The target was the calponin-homology (CH) domain of fimbrin from Schizosaccharomyces pombe: EREARVFTLWLNSLDVTPSIHDFFNNLRDGLILLQAYDKITPNTVNWKKVNKAPASGDEMMRFKAVENCNYAVDLGKNQGFSLVGIQGADITDGSRTLTLALVWQMMRMNI

The starting design was a 72-residue minibinder: NDDENEDSYTLEERVRLFIEAIEDVLADLDSPALLAVYDYEAKARGISVEEAKAEFREIMSPYSRRAQAYFN

Modelled complex:
Amino acid sequence: EREARVFTLWLNSLDVTPSIHDFFNNLRDGLILLQAYDKITPNTVNWKKVNKAPASGDEMMRFKAVENCNYAVDLGKNQGFSLVGIQGADITDGSRTLTLALVWQMMRMNI
Amino acid sequence: NDDENEDSYTLEERVRLFIEAIEDVLADLDSPALLAVYDYEAKARGISVEEAKAEFREIMSPYSRRAQAYFN
């Protein structure tokens, strides 16, 4: 999708791992968003609080993904983002509008 | 296209694709996805939809100009 594409390319320009090829699905576990915060402002993320990707390569359990995304939302609020009505579950569940709204505020901060 | 594997692109190609994506969104600021984002921003921040849209355009424009200078 055109709008997701600009944000995909912007996030990939930060050298997040893995590279995004399916914007809404690849953001569900919060790991890419958390990396983006750290790339924009070093030491923003306390990685000890972050649920890691399963070593098996399996999809992260939903509750762990929601925890990561809640952390990403909280970090945004600490940066002054207006995230009323956005919760980690919205990102994990692939809400198009709310995911785009969060990433847009991250991109806006980077100016 | 389905294949957005950026691992196969050179840095120059990635920058060019980014400029094109920015120009695409600037060419049509009233897409359903963007309108939904402006509506969210207006509600969350207490601003008008027109203010959210103007902010989006104003902020995205420098990204395009910075990237374009890279190729001139």

The site lay mainly on two helical stretches of the target. One presented charged Arg2 and Glu3 alongside nonpolar Val6, Leu9 and Trp10. The other ran from Thr97 through Trp104 to Met107 and Arg108, with Ile111 just beyond it. Target loops at Ser19 to His21 and Ser82 to Ile86 completed the surface, which the binder met with three helices.

All structures and binding outcomes described here were computed predictions, not measurements. Each round made one or more replacements in the incumbent, the best design up to that point.

## Round 1: Ser31 and Ile59

Ser31→Lys + Ile59→Lys was predicted to destabilize the complex severely. Ser31, in a binder loop, had hydrogen-bonded to target Arg2 and Glu3, while Ile59 in helix 3 had rested against target Trp104, Arg108 and Ile111. The variant could not be placed reliably on the target. Both lysines brought positive charge toward arginines, a plausible source of trouble, but their effects could not be separated.

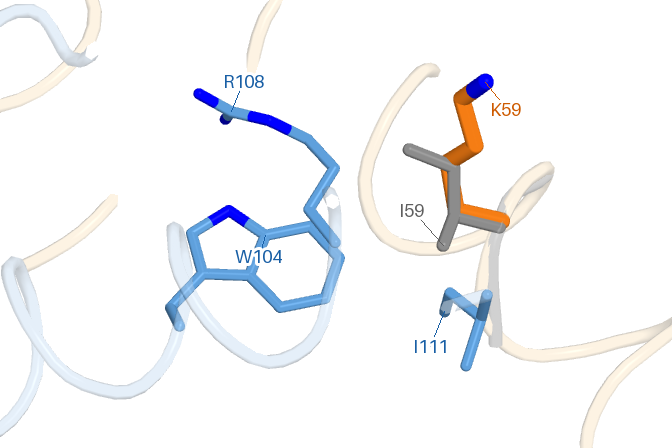
Binder Ile59→Lys, with the old side chain in gray, the new one in orange, and target Trp104, Arg108 and Ile111 in blue. In every panel, a dashed line is a polar contact in that particular model; a bond that most other predictions lack is treated as absent in the text.

## Round 2: Phe18

Phe18→Tyr, in helix 1, scored below the incumbent. Phenylalanine had nestled among target Val6, Trp10 and Met107. Tyrosine kept Trp10 and reached Leu9 but gave up the other two, and binder Met60 also lost target Val6. The added hydroxyl probably fitted poorly in this nonpolar patch, and new contacts elsewhere did not compensate.

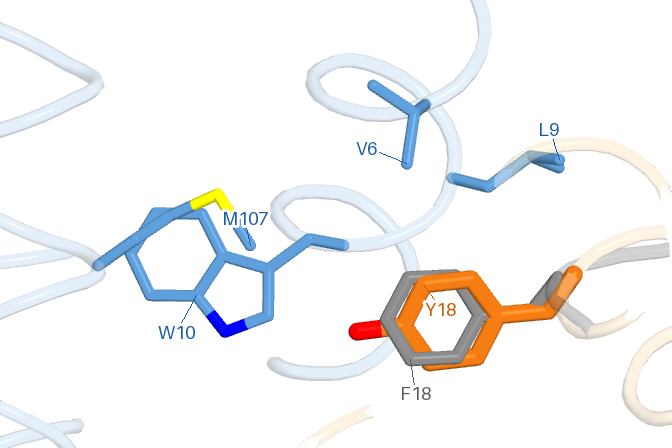
Binder Phe18→Tyr beside target Val6, Leu9, Trp10 and Met107.

## Round 3: Phe56

The predicted effect of Phe56→Leu, in helix 3, was negative. Leucine still touched target Trp104, but it may have matched the flat indole less well than a phenyl ring. Despite gains elsewhere, binder Glu41 lost its hydrogen bond to target Gln105, and binder Tyr40 lost touch with target Ser82 and Leu83.

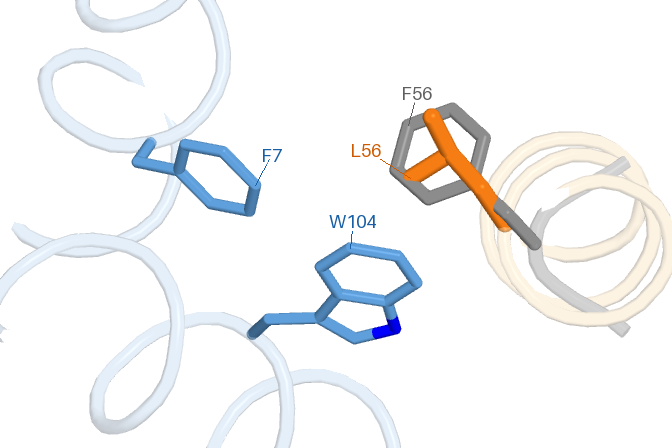
Binder Phe56→Leu with target Phe7 and Trp104.

## Round 4: Asp28 and Glu55

Asp28→Glu + Glu55→Trp scored far below the incumbent. Binder loop residue Asp28 had made a backbone hydrogen bond with target Arg2, and Glu55 in helix 3 had formed a salt bridge with target Arg108. No dependable arrangement of the complex emerged afterward. Trading a charge pair for a bulky ring could have been costly, although the longer side chain at position 28 might also have contributed.

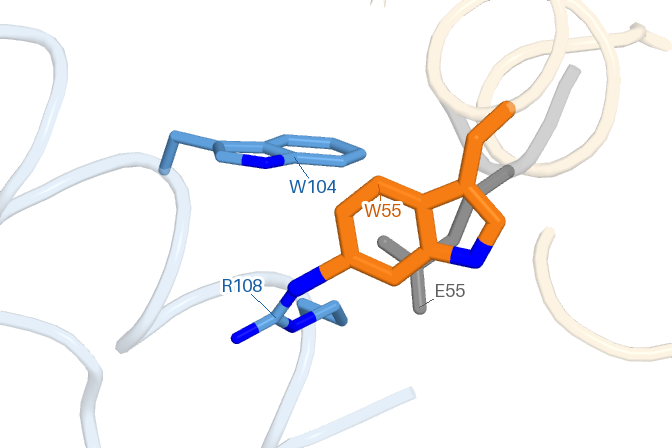
Binder Glu55→Trp near target Trp104 and Arg108.

## Round 5: Asp24

Asp24→Gln, in helix 1, was predicted to be neutral and was not kept. Both residues lay against target Arg2 and made a backbone hydrogen bond with it. That interaction apparently did not require a negative charge.

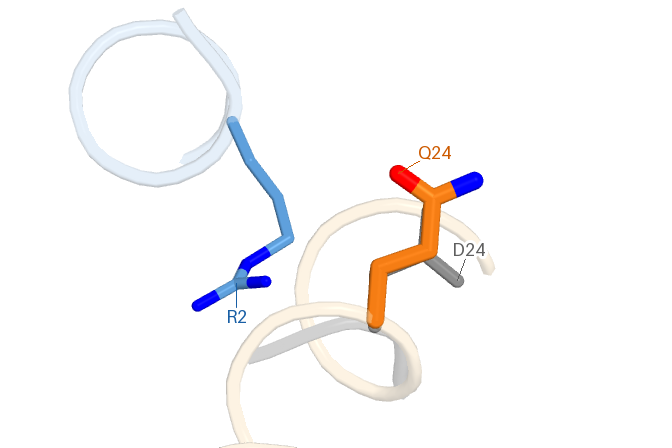
Binder Asp24→Gln next to target Arg2.

## Round 6: Tyr40

Tyr40→Ile, in helix 2, was predicted to be strongly deleterious. Tyrosine had hydrogen-bonded to the target backbone at Ser82 and Val84 while fitting against Leu83, Val84, Ile86, Leu98 and Ala101. Isoleucine reached only target Thr97, Leu98 and Ala101. Being shorter and lacking a hydroxyl, it seemed unable to span the gap between the target's helix and loop.

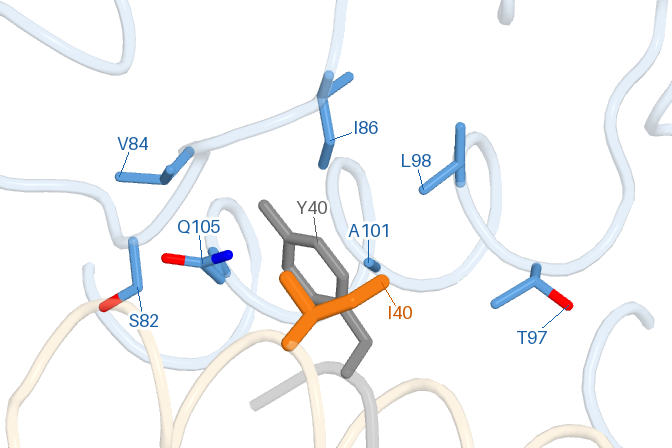
Binder Tyr40→Ile among target Ser82, Val84, Ile86, Thr97, Leu98, Ala101 and Gln105.

## Round 7: Leu34

Leu34→Ile, also in helix 2, had a large negative predicted effect. Leucine had leaned on target Glu3, and the variant's position on the target was left uncertain. That modest contact did not explain so large a drop. Isoleucine branches closer to the backbone, which may have disturbed the binder's own packing.

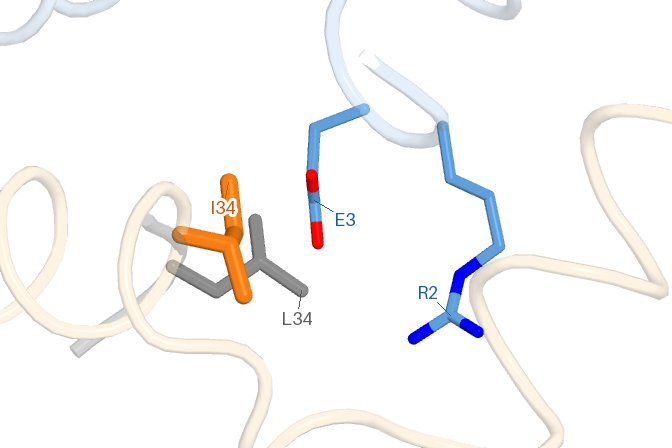
Binder Leu34→Ile with target Arg2 and Glu3.

## Round 8: Asp7

Asp7→Asn scored level with the incumbent and was set aside. Either residue, in the binder's N-terminal loop, only grazed target Ser19, so removing the charge probably had little to disturb.

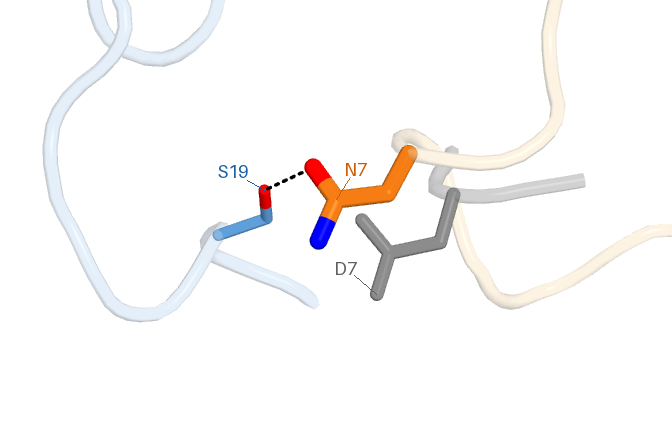
Binder Asp7→Asn near target Ser19.

## Round 9: Glu4 and Tyr63

Glu4→Asp + Tyr63→Ala was predicted to be neutral, leaving the starting design as the incumbent. Binder loop position 4 lost its faint contact with target Ile20 and His21. In helix 3, alanine retained target Ile111 but not Met107, while binder Arg66 gained a hydrogen bond to the Ile111 backbone. Either the tyrosine ring contributed little or other changes offset its loss.

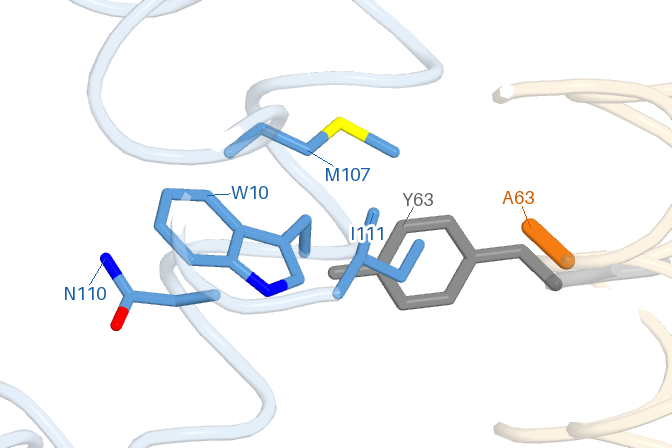
Binder Tyr63→Ala beside target Trp10, Met107, Asn110 and Ile111.

## Round 10: Glu6

Glu6→Tyr was predicted to stabilize the complex, and the variant became the incumbent. The glutamate, in the N-terminal loop, had made no lasting contact, whereas tyrosine settled against target Leu9 and Asn12. Binder Asp3, Leu17 and Ala44 also gained contacts with target His21, Leu9 and Ser82, respectively. The ring likely extended the interface by covering nonpolar surface for which a carboxylate was ill suited.

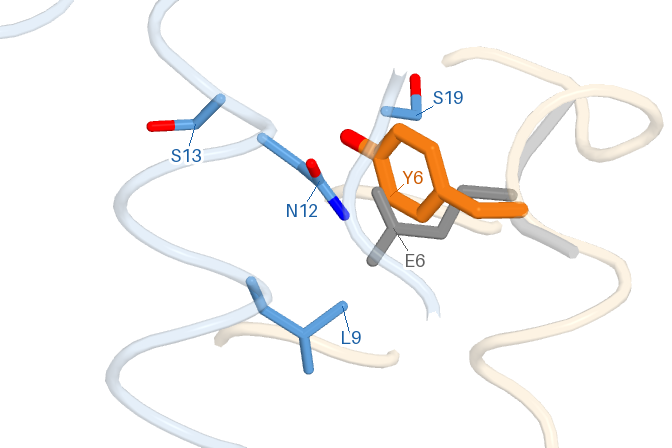
Binder Glu6→Tyr with target Leu9, Asn12, Ser13 and Ser19.

## Round 11: Asp3 and Ala36

The predicted effect of Asp3→Ile + Ala36→Ser was negligible, and neither was retained. In the binder loop, Asp3 had touched only target His21, and isoleucine added Arg5, Thr8 and Leu9. In helix 2, serine kept alanine's contact with target Thr97 and added a hydrogen bond. The costs of ordering a loop and stripping water from a hydroxyl may have cancelled these gains.

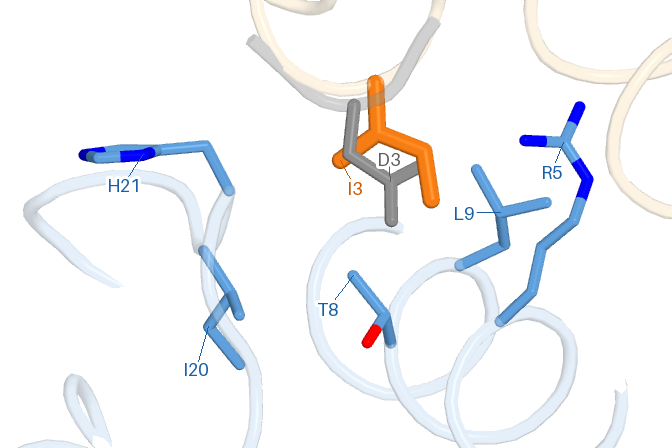
Binder Asp3→Ile among target Arg5, Thr8, Leu9, Ile20 and His21.

## Round 12: Phe56

Phe56→Trp was predicted to be deleterious. The larger ring kept target Trp104 and reached Phe7, but binder Glu41 lost target Trp104 and Gln105, and binder Asp3 lost target His21. Both a smaller and a larger residue had now scored below phenylalanine, each losing the hydrogen bond from Glu41 to Gln105. This suggested a space with narrow demands on shape.

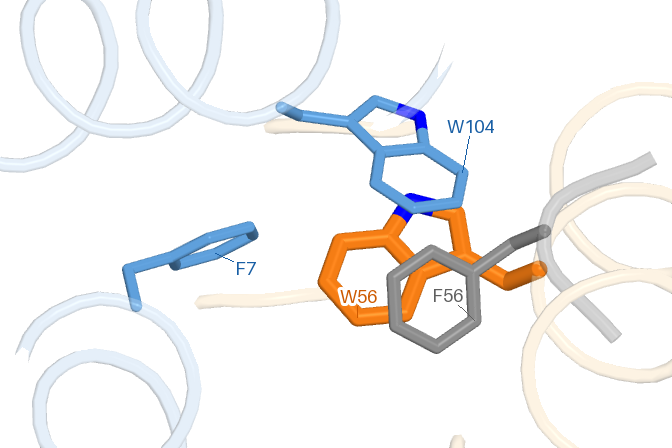
Binder Phe56→Trp beside target Phe7 and Trp104.

## Round 13: Val37

Val37→Asn, in helix 2, scored above the incumbent and was carried forward. Valine had rested on target Leu100; asparagine instead hydrogen-bonded to the backbone of target Thr97 and touched Trp104. Binder Tyr38, Ile59 and Pro62 gained contacts with target Trp104, Met107 and Ile111, respectively, while binder Ala36 and Tyr40 lost some of theirs. Finding a backbone partner may have let the polar amide suit this largely nonpolar spot.

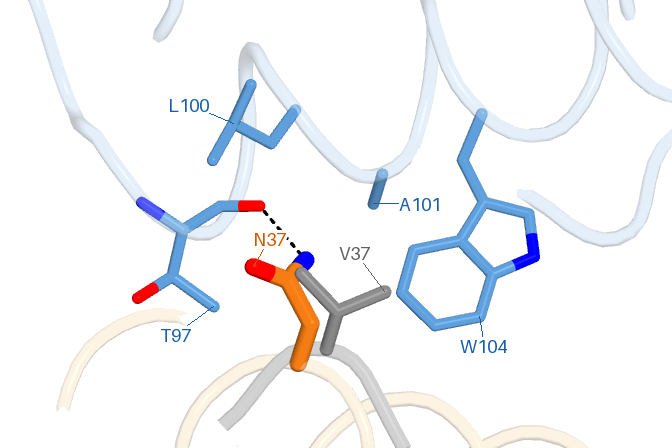
Binder Val37→Asn with target Thr97, Leu100, Ala101 and Trp104.

## Round 14: Asn37 and Pro62

Asn37→Val + Pro62→Ile was predicted to be beneficial, and both replacements entered the incumbent. Valine gave up the hydrogen bond to target Thr97 and lay against Leu100 and Trp104. Binder Ala36 and Tyr40 recovered their contacts, while Asp24, Tyr38 and Ile59 shed some. In helix 3, isoleucine met target Ile111, as proline had.

With valine restored, this design differed from the round 10 incumbent only by Pro62→Ile, so that replacement accounted for the net predicted gain over it. Isoleucine may have offered a better nonpolar fit, or steadied the helix by supplying the backbone NH that proline lacks. Asn37 was never tested together with Ile62.

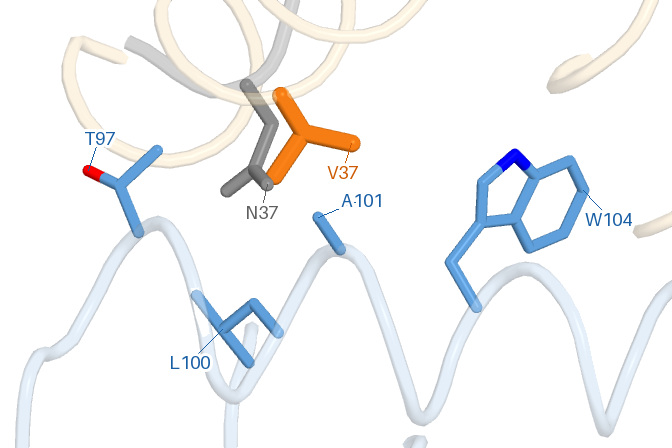
Binder Asn37→Val with target Thr97, Leu100, Ala101 and Trp104.

## Round 15: Asp24

Asp24→Trp scored about the same as the incumbent and was not adopted. Tryptophan preserved the backbone hydrogen bond with target Arg2 and lay across Arg2 and Arg5. Binder Asp3 gained a salt bridge to target Arg5, but binder Asp28 lost one to Arg2. The gains and losses may simply have balanced.

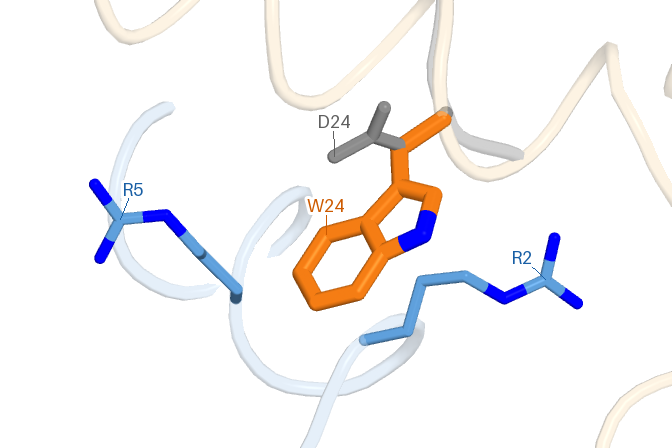
Binder Asp24→Trp near target Arg2 and Arg5.

## Round 16: Asp7

Asp7→Asn, tried in the newer incumbent, was again predicted to be neutral and was left out. Aspartate by now hydrogen-bonded to target Ser19, and asparagine did the same, as either can accept a bond from a hydroxyl. An added salt bridge between binder Asp3 and target Arg5 brought no evident advantage.

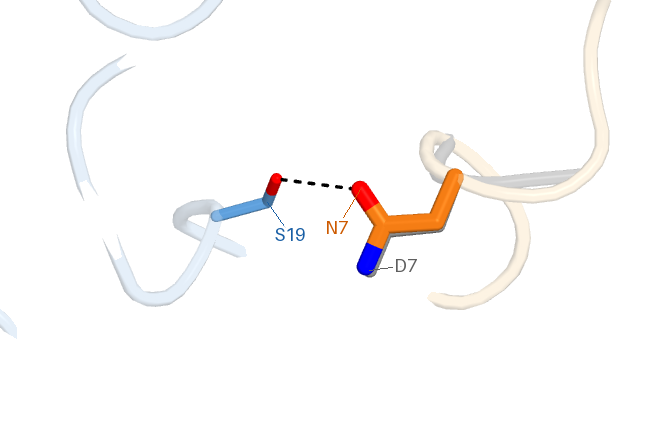
Binder Asp7→Asn beside target Ser19.

## The design and the site

The best design was the incumbent from round 14: NDDENYDSYTLEERVRLFIEAIEDVLADLDSPALLAVYDYEAKARGISVEEAKAEFREIMSIYSRRAQAYFN

It differed from the start by Glu6→Tyr + Pro62→Ile, scored far above it, and had a confidently predicted interface.

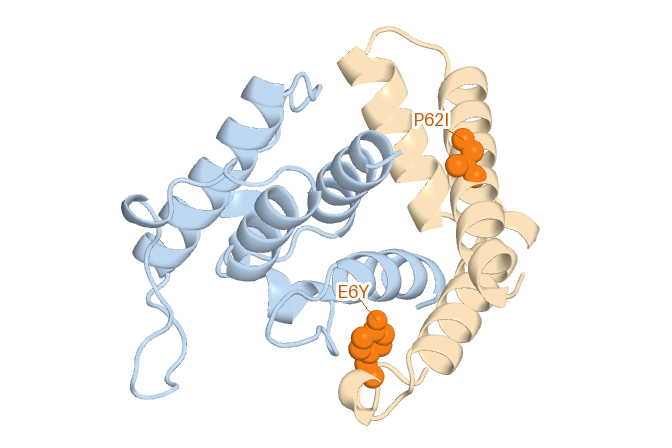
The whole final complex, with the target in pale blue, the binder in pale orange, and the side chains from Glu6→Tyr + Pro62→Ile as orange spheres.

The predictions favored a closely fitted aromatic core on the binder: Phe18 against target Val6, Trp10 and Met107, Phe56 against target Trp104, and Tyr40 reaching the backbone of the target loop at Ser82 and Val84. At the margins, they favored tyrosine at binder position 6, over target Leu9 and Asn12, and isoleucine rather than proline at position 62, beside target Ile111. Binder position 37 accommodated valine or a hydrogen-bonding asparagine, with asparagine ahead in the only direct comparison. Positions 7 and 24 tolerated the replacements tried, as did 3, 4, 36 and 63 in pairs, and extra contacts there brought no clear predicted gain.

The predictions argued against adding a hydroxyl at binder position 18, resizing Phe56, or putting isoleucine at 34 or 40. On the less specific evidence of paired replacements, they also favored keeping small polar Asp28 and Ser31 near target Arg2 and Glu3, and acidic Glu55 and nonpolar Ile59 near target Arg108, with no new lysines facing those arginines.